# Mutations in a minibinder against phospholipase YtpA

This site on phospholipase YtpA, from Pseudomonadota, poses a mixed chemical problem. A strand offers backbone hydrogen bonds, while nearby helices intersperse hydrophobic side chains with charged groups that are costly to bury without a partner.

Target sequence: MNNNYTFYLPKVTPVATLLIVHGMAEHQGRYQPFAQFLANHDIAVLTFDHLGHGQQAYDNGCLGYMGNPNPAELMIDHVMAHAQLIAEKYPDIPHFILGHSMGSFIVRCILQRYGEQFAGAIIMGTSDFNPLVNLFVPVTKNLNHFSTRRTNPVLDKILKQFNNLPFRKEPDLQGFNWLNSDPKQVKAYLDDKLCGFQFTNNGYFALMSLMQAGTNKHWYQQVPRQLPLLFVSGKDDPVGQMGKGIPRIVKRLQQNNFASVSMQQYEAMRHEILLEPNHQQVYDDILAWLTHHIH

Starting 81-residue minibinder: MFPFRSSPRERRRRQIRWRLGARRLQRAESVSVPGSGGDDDDDYVVISYNANVPDFPGENENYQRQVDEELDELERRLRRR

Structure prediction before any mutation:
Amino acid sequence: MNNNYTFYLPKVTPVATLLIVHGMAEHQGRYQPFAQFLANHDIAVLTFDHLGHGQQAYDNGCLGYMGNPNPAELMIDHVMAHAQLIAEKYPDIPHFILGHSMGSFIVRCILQRYGEQFAGAIIMGTSDFNPLVNLFVPVTKNLNHFSTRRTNPVLDKILKQFNNLPFRKEPDLQGFNWLNSDPKQVKAYLDDKLCGFQFTNNGYFALMSLMQAGTNKHWYQQVPRQLPLLFVSGKDDPVGQMGKGIPRIVKRLQQNNFASVSMQQYEAMRHEILLEPNHQQVYDDILAWLTHHIH
Amino acid sequence: MFPFRSSPRERRRRQIRWRLGARRLQRAESVSVPGSGGDDDDDYVVISYNANVPDFPGENENYQRQVDEELDELERRLRRR
Repeated sequence: MNNNYTFYLPKVTPVATLLIVHGMAEHQGRYQPFAQFLANHDIAVLTFDHLGHGQQAYDNGCLGYMGNPNPAELMIDHVMAHAQLIAEKYPDIPHFILGHSMGSFIVRCILQRYGEQFAGAIIMGTSDFNPLVNLFVPVTKNLNHFSTRRTNPVLDKILKQFNNLPFRKEPDLQGFNWLNSDPKQVKAYLDDKLCGFQFTNNGYFALMSLMQAGTNKHWYQQVPRQLPLLFVSGKDDPVGQMGKGIPRIVKRLQQNNFASVSMQQYEAMRHEILLEPNHQQVYDDILAWLTHHIH
Repeated sequence: MFPFRSSPRERRRRQIRWRLGARRLQRAESVSVPGSGGDDDDDYVVISYNANVPDFPGENENYQRQVDEELDELERRLRRR
């Protein structure tokens, strides 16, 4: 269905690679300035559109539909096909992976089985476990079975209202105030036909399955202890429990003998920290972390 | 539907699936990207691809058959060594 991808290649032999795994209801193009920044610093970057995302899904009428019978597994396999493409192109340099939001849940799932294939991982805009996910997995599984390709305006509204609750006193930006502290960036998201679309029941089943597997309290048990991890988030990000969830995740990892767990939370930033007004600090911090772990 | 537990055979099968998926991606044709980097002053080039593949591997019976055949061939080679 959706197979658009983009390489950002240094003109010299790259010192590392980065695979970027984007979030819900967005697309790879939103990462272009960050990918260009890294490529200017000798890091080869691959961006791609998820199944059910991007221009091809839009043109085919498949936005928010990832496929069957196991959409979460299909999404993971699709990410890993891109990782394989990178490994074949650059077999002798370290490979990093970055996941934002839904992409962070995908990366956290990937590390449980395939963490040894990466030199490190960047987990951006992630969430600590919410027990309600355990309820929503069987609900969305049944919706996927009986009503696969229908959009779900009820789940869409619930998710938006929950995330927008801390910002309810601001002028409403169609329930997306939580994405960015700058209203102009939220408007850019709203004006993008490839962003902000509703998932089908199939897409929500994928999302809830990835959240359950990626965020449950034991998610880290199979993750390699020597794998360097960087957690980055906005302090005002409701997905990260407004700055409270990410320290809990990091403390749990540190208590379980992970060799290198780094965390940076950004004051006054919301969910999409690569697009916040002060995003240059985020760029510089990620580059410094990558450079440190390249050897 | 999620434990990502795997036996050695299941892990090899997934790796073969990813290799076949990567070959489909490699057959993609490049697409011009307006306003992308790649002028003489940039330290990088940008290459975008449009791989018009209607279904990704997990739903294609022919793809699953190819994965099984490659796995069987790999296991035969390992026994000969």

All structures and changes in binding were computed, and none was checked by experiment. Each candidate was made from, and compared with, the parent sequence, meaning the best design up to that point. Mutations always refer to the binder.

## 1. p.Gly58Phe

Loop residue Gly58 grazed target Leu74. When p.Gly58Phe was evaluated for binding, the prediction was neutral. The new ring lay against target Asp77 and His78, but binder Arg17 lost its packing on Asp77, possibly cancelling the gain. The mutation was not kept.

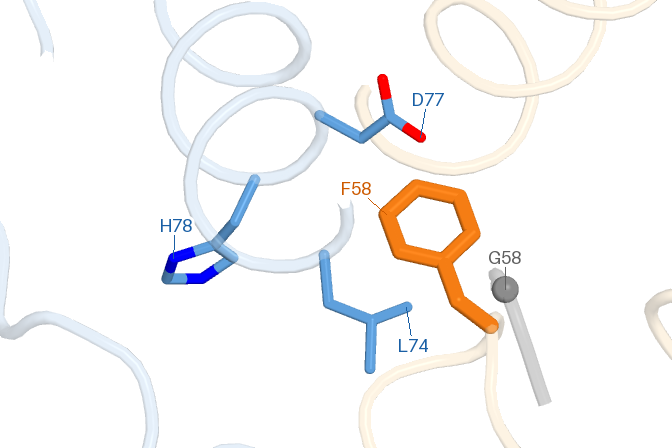
p.Gly58Phe, with the old side chain gray, the new one orange, and target Leu74, Asp77 and His78 blue. Each close-up shows one of several predicted models, with close polar atoms joined by dashes; the text counts only contacts that most of the models share.

## 2. p.Tyr44Leu and p.Ala51Thr

Strand residue Tyr44 rested on target Gln36, Ala39 and Asn40, while loop residue Ala51 brushed target Asn4 and Gln56. Predicted binding after both mutations was worse than that of the parent sequence, and they were dropped. No reliable pose emerged. Losing the broad tyrosine ring may have mattered, but neither change was isolated.

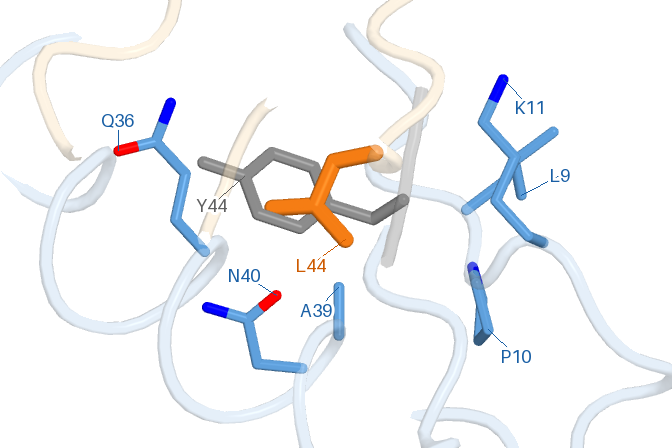
p.Tyr44Leu with target Gln36, Ala39 and Asn40.

## 3. p.Arg5Pro

Loop residue Arg5 had no consistent target contact. With p.Arg5Pro, the binder was expected to bind as before, so the parent sequence stayed. Proline skimmed target Arg113, and binder Phe56 left target His78. This loop apparently tolerated a stiffer backbone.

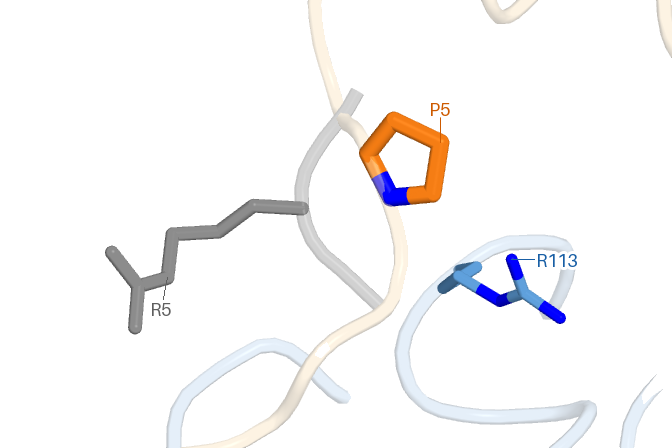
p.Arg5Pro with target Arg113.

## 4. p.Leu25Met

Helix residue Leu25 sat among target Tyr5, Ala81, His82 and Leu85, with a backbone hydrogen bond to Tyr5. The candidate carrying p.Leu25Met underperformed the parent sequence in modelled binding and was discarded. It could not be placed confidently. Branched leucine probably fitted this patch better than longer, more flexible methionine.

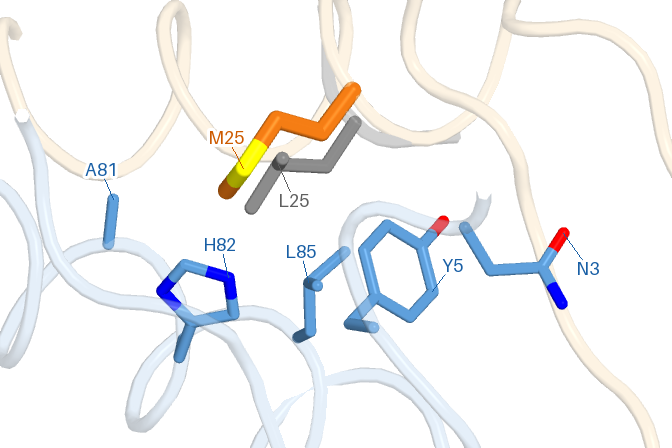
p.Leu25Met with target Tyr5, Ala81, His82 and Leu85.

## 5. p.Glu59Asp

Loop residue Glu59 lightly touched target Tyr65. The computed binding outlook for p.Glu59Asp was neutral, and it was not retained. The shorter acid just reached target Asn68, apparently exchanging one marginal contact for another.

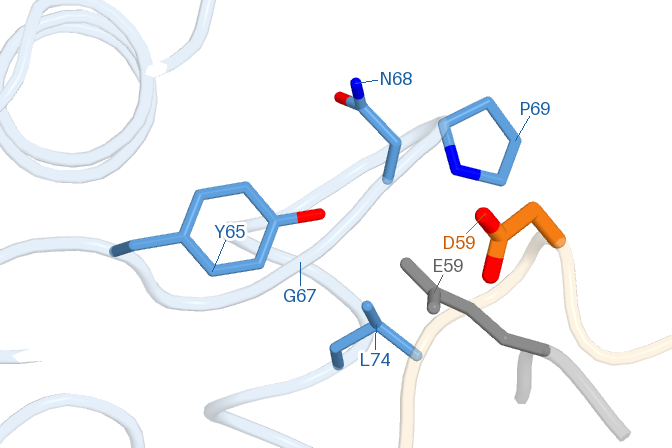
p.Glu59Asp with target Tyr65 and Asn68.

## 6. p.Asp55Glu

Loop residue Asp55 lacked a steady target partner. The predicted effect of p.Asp55Glu on binding was neutral, so aspartate stayed. Glutamate grazed target Asn60, while binder Phe56 lost target His78. Extra reach with the same charge seemed to offer little.

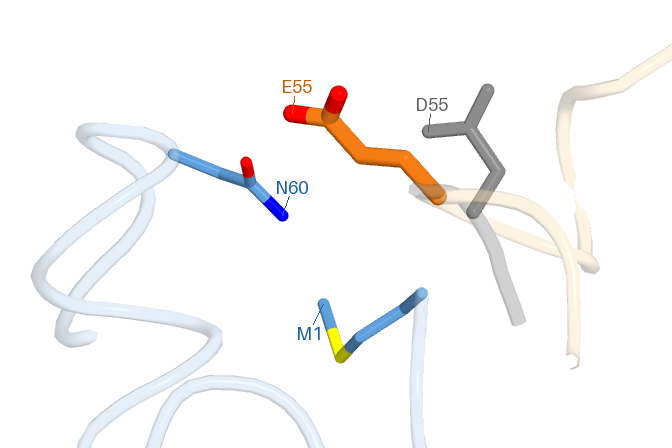
p.Asp55Glu with target Met1 and Asn60, the old binder overlaid on the new pose.

## 7. p.Ala22Glu and p.Glu59Gln

Helix residue Ala22 nestled against target Gln84 and Leu85, and binder Glu59 brushed target Tyr65. Modelled binding after these mutations fell below that of the parent sequence, and neither was kept. The pose was uncertain. A larger, charged residue in alanine's place was a plausible cause, though the loop mutation could have contributed.

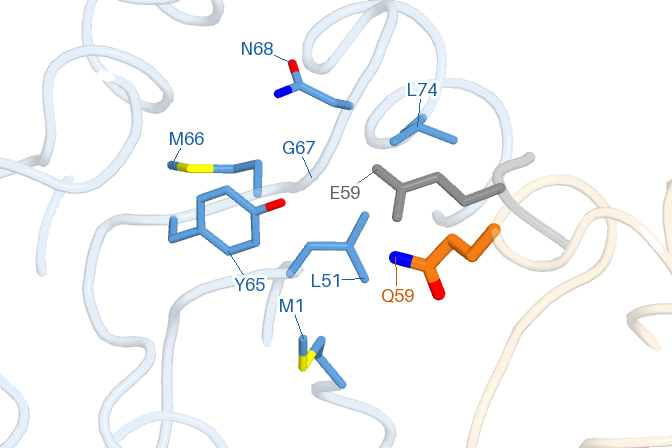
p.Glu59Gln with target Tyr65 and Asn68, the candidate overlaid on the earlier pose.

## 8. p.Phe4Met

Loop residue Phe4 leaned on target Arg113. With p.Phe4Met, the binder was predicted to bind about as readily, and phenylalanine remained. Methionine only skimmed target Gln222, suggesting that the ring's contact with arginine was dispensable.

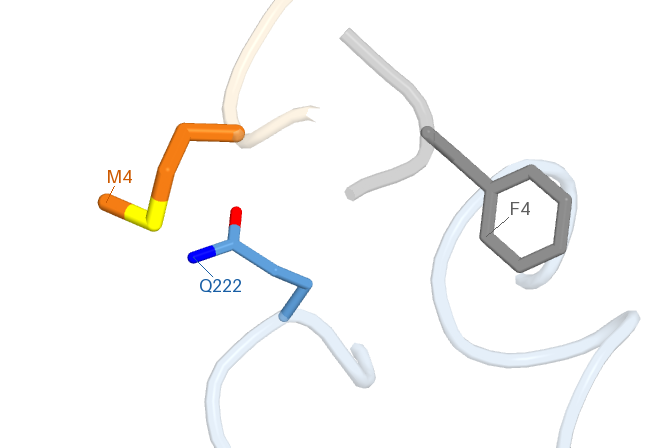
p.Phe4Met with target Gln222, the old binder overlaid on the new pose.

## 9. p.Asp39Glu and p.Tyr49Phe

Loop residue Asp39 hydrogen-bonded through its backbone to target Lys11. Strand residue Tyr49 paired backbones with target Tyr5 and packed against it. The double mutant matched the parent sequence in predicted binding and was not adopted. All those contacts persisted, so the binder's tyrosine hydroxyl appeared unnecessary.

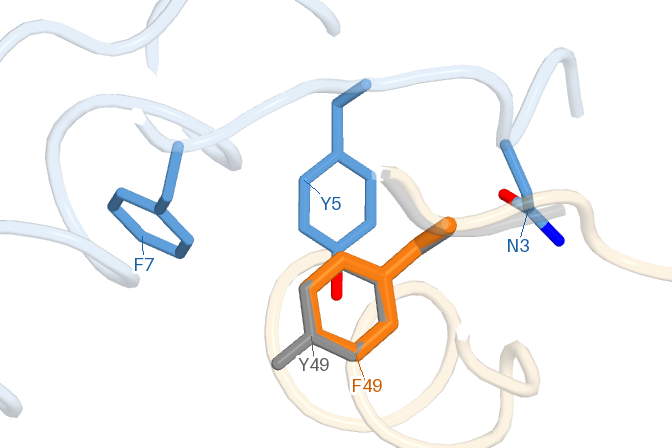
p.Tyr49Phe with target Asn3, Tyr5 and Phe7.

## 10. p.Arg14Phe and p.Asp40Glu

Helix residue Arg14 lay against target Tyr114 and hydrogen-bonded to it; loop residue Asp40 grazed target Lys11. The computed outlook was neutral, leaving the parent sequence unchanged. Phe14 contacted target Arg113 and Tyr114 without the hydrogen bond, and Glu40 had no steady partner. Gains elsewhere, including binder Trp18 against target Gln84, may have compensated.

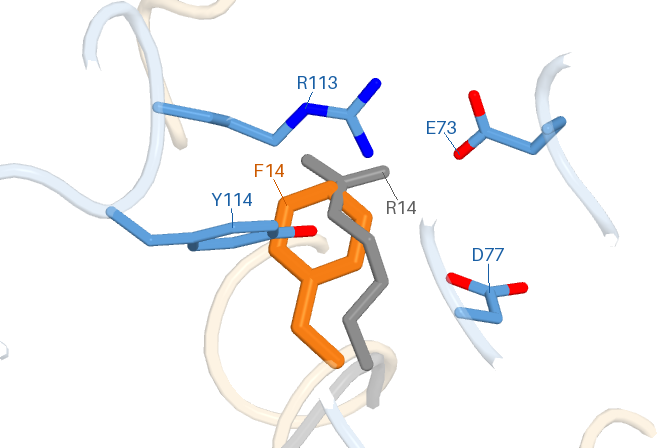
p.Arg14Phe with target Glu73, Asp77, Arg113 and Tyr114.

## 11. p.Ser48Glu and p.Asn52Met

Strand residue Ser48 touched and hydrogen-bonded to target Thr6, while loop residue Asn52 brushed target Gln56. Evaluated together, the mutations were predicted to be neutral and were set aside. Glu48 rested on target Asn3 instead, Met52 made no lasting contact, and binder Tyr49 gained target Phe7. The serine hydrogen bond seemed replaceable.

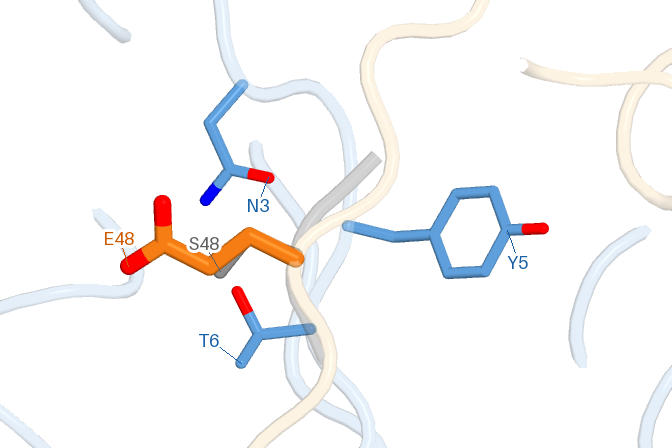
p.Ser48Glu with target Asn3, Tyr5 and Thr6.

## 12. p.Leu25Met and p.Gln26Phe

Binder Leu25 occupied the patch around target Tyr5 and Leu85. Its helix neighbor Gln26 touched Leu85 and hydrogen-bonded to target Glu88. Predicted binding after both mutations was poorer than that of the parent sequence, which was retained. No dependable pose emerged. Methionine alone had been unfavorable, and phenylalanine evidently did not rescue it.

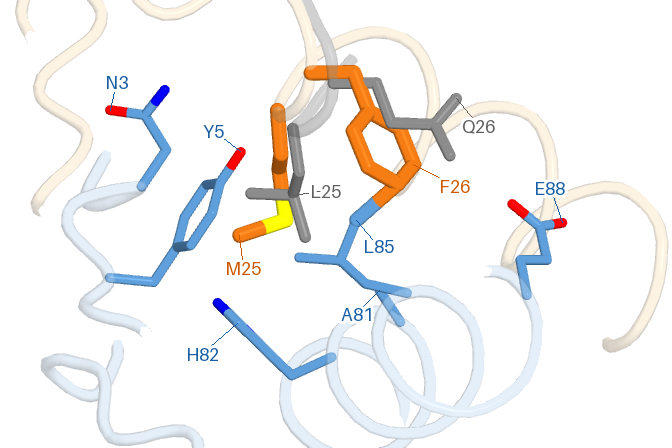
p.Leu25Met and p.Gln26Phe with target Tyr5, His82, Leu85 and Glu88.

## 13. p.Gln15Glu and p.Ser48Tyr

Helix residue Gln15 had no regular target contact, while binder Ser48 engaged target Thr6. With both mutations, the binder was predicted to bind far more readily and became the parent sequence.

Tyr48 spanned target Asn3 and Thr6, whereas Glu15 remained unengaged. Binder Trp18, Tyr49 and Phe56 gained packing on target Ala81, Phe7 and Cys62, respectively, while Arg17 and Phe56 lost packing on target Asp77 and His78. The ring may have seated the strand better than serine or glutamate had, although a contribution from Glu15 could not be excluded.

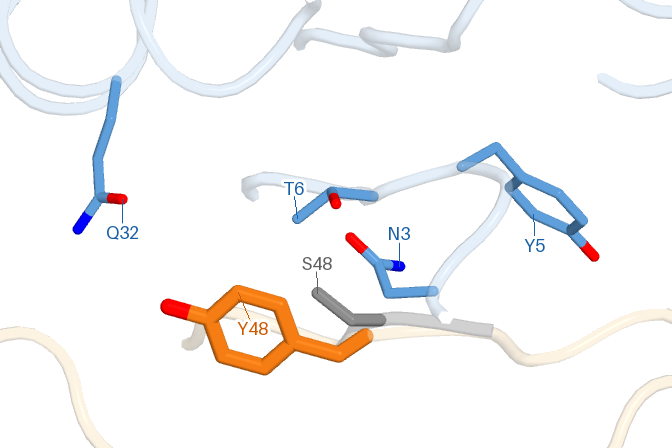
p.Ser48Tyr with target Asn3, Tyr5, Thr6 and Gln32.

## 14. p.Tyr49Leu and p.Asp55Ser

Binder Tyr49 now paired backbones with target Asn4 and Tyr5 and lay against Tyr5 and Phe7. Binder Asp55 hydrogen-bonded to target Asn60. The candidate greatly underperformed the parent sequence in modelled binding and was dropped. Its placement was unreliable; loss of aromatic packing, the loop hydrogen bond, or both could have been responsible.

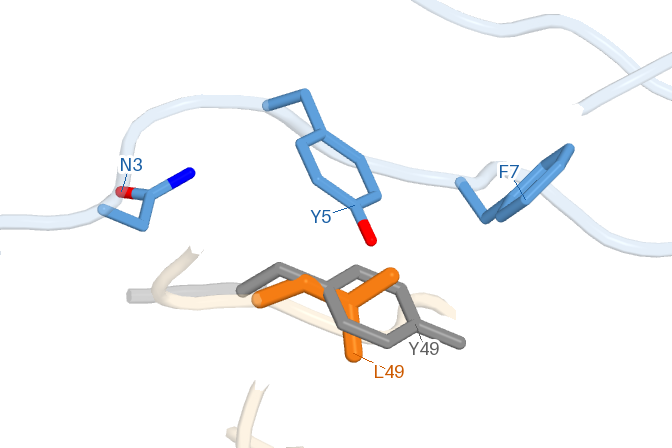
p.Tyr49Leu with target Asn3, Tyr5 and Phe7.

## 15. p.Asn52Asp

Loop residue Asn52 now had no steady target contact. The computed binding outlook for p.Asn52Asp was positive, and it was carried forward. Aspartate also lacked a partner, so direct contacts did not explain the result. Nearby, binder Val53 gained a backbone hydrogen bond to target Gln56, and binder Asp55 settled against target Asn60, suggesting a better-positioned loop.

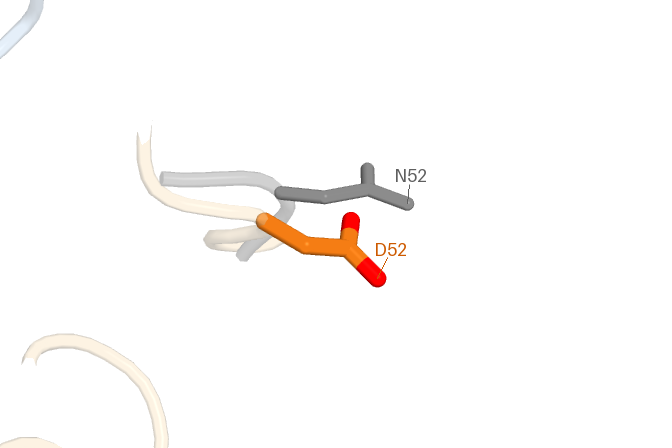
p.Asn52Asp, with no target residue close enough to draw.

## 16. p.Val45Ser and p.Asp55Val

Strand residue Val45 paired backbones with target Leu9. Binder Asp55 hydrogen-bonded to target Gln56 and Asn60, also resting on the latter. The prediction for these mutations was strongly unfavorable, and both were rejected. No trustworthy pose resulted. Serine favors strands less than valine does, and valine cannot reproduce aspartate's side-chain hydrogen bonds, so either could have hurt.

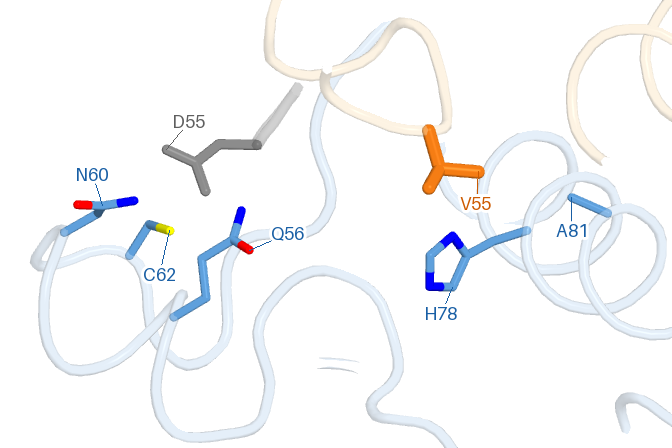
p.Asp55Val with target Gln56, Asn60 and Cys62, the candidate overlaid on the earlier pose.

## 17. p.Arg11Gln and p.Arg17Ile

In the binder helix, Arg11 had no consistent target partner, and Arg17 formed a salt bridge with target Asp77. Predicted binding after both mutations was better than that of the parent sequence, and both were kept.

Gln11 touched and hydrogen-bonded to target Tyr114, while Ile17 lay against target Asp77. Binder Arg14 gained salt bridges to target Glu73 and Asp77, and binder Trp18 hydrogen-bonded to Asp77, though some packing on target Ala81 and Arg113 disappeared. Removing neighboring positive charges may have helped Arg14 engage both acids; the mutations were not tested separately.

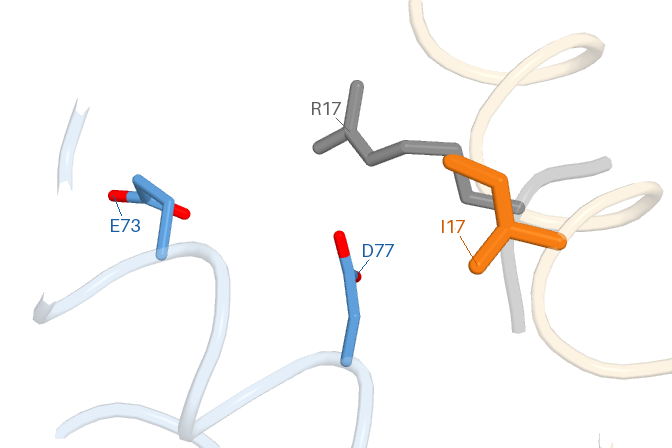
p.Arg17Ile with target Glu73 and Asp77.

## The resulting design

Candidate 17 was the best overall, with far better predicted binding than the start and a confidently modelled interface. It carried p.Arg11Gln, p.Gln15Glu, p.Arg17Ile, p.Ser48Tyr and p.Asn52Asp.

Final sequence: MFPFRSSPREQRRREIIWRLGARRLQRAESVSVPGSGGDDDDDYVVIYYNADVPDFPGENENYQRQVDEELDELERRLRRR

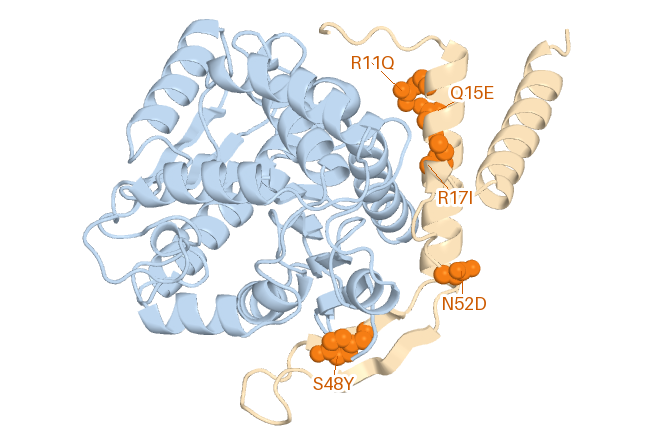
The final complex, with the target pale blue, the binder pale orange and mutated side chains as orange spheres.

## What this target wants from a binder

The predictions favored a binder strand paired with target Asn4 through Leu9, using the backbones of Val45, Ile47 and Tyr49. Aromatic side chains suited binder positions 44, 48 and 49, with phenylalanine also tolerated at 49.

On the binder helix, they favored leucine at 25, small alanine at 22, and Gln11 with Ile17, alongside Arg14 facing the target's acids. Binder Trp18 spanned target Asp77, Met80, Gln84 and Tyr114 but was never varied. In the loop after the strand, they favored aspartate at 52 and a hydrogen-bonding acid at 55.

Methionine at 25 was the clearest thing to avoid. Leucine at 44 or 49, glutamate at 22, serine at 45, and serine or valine at 55 also looked risky, although each appeared only alongside another mutation.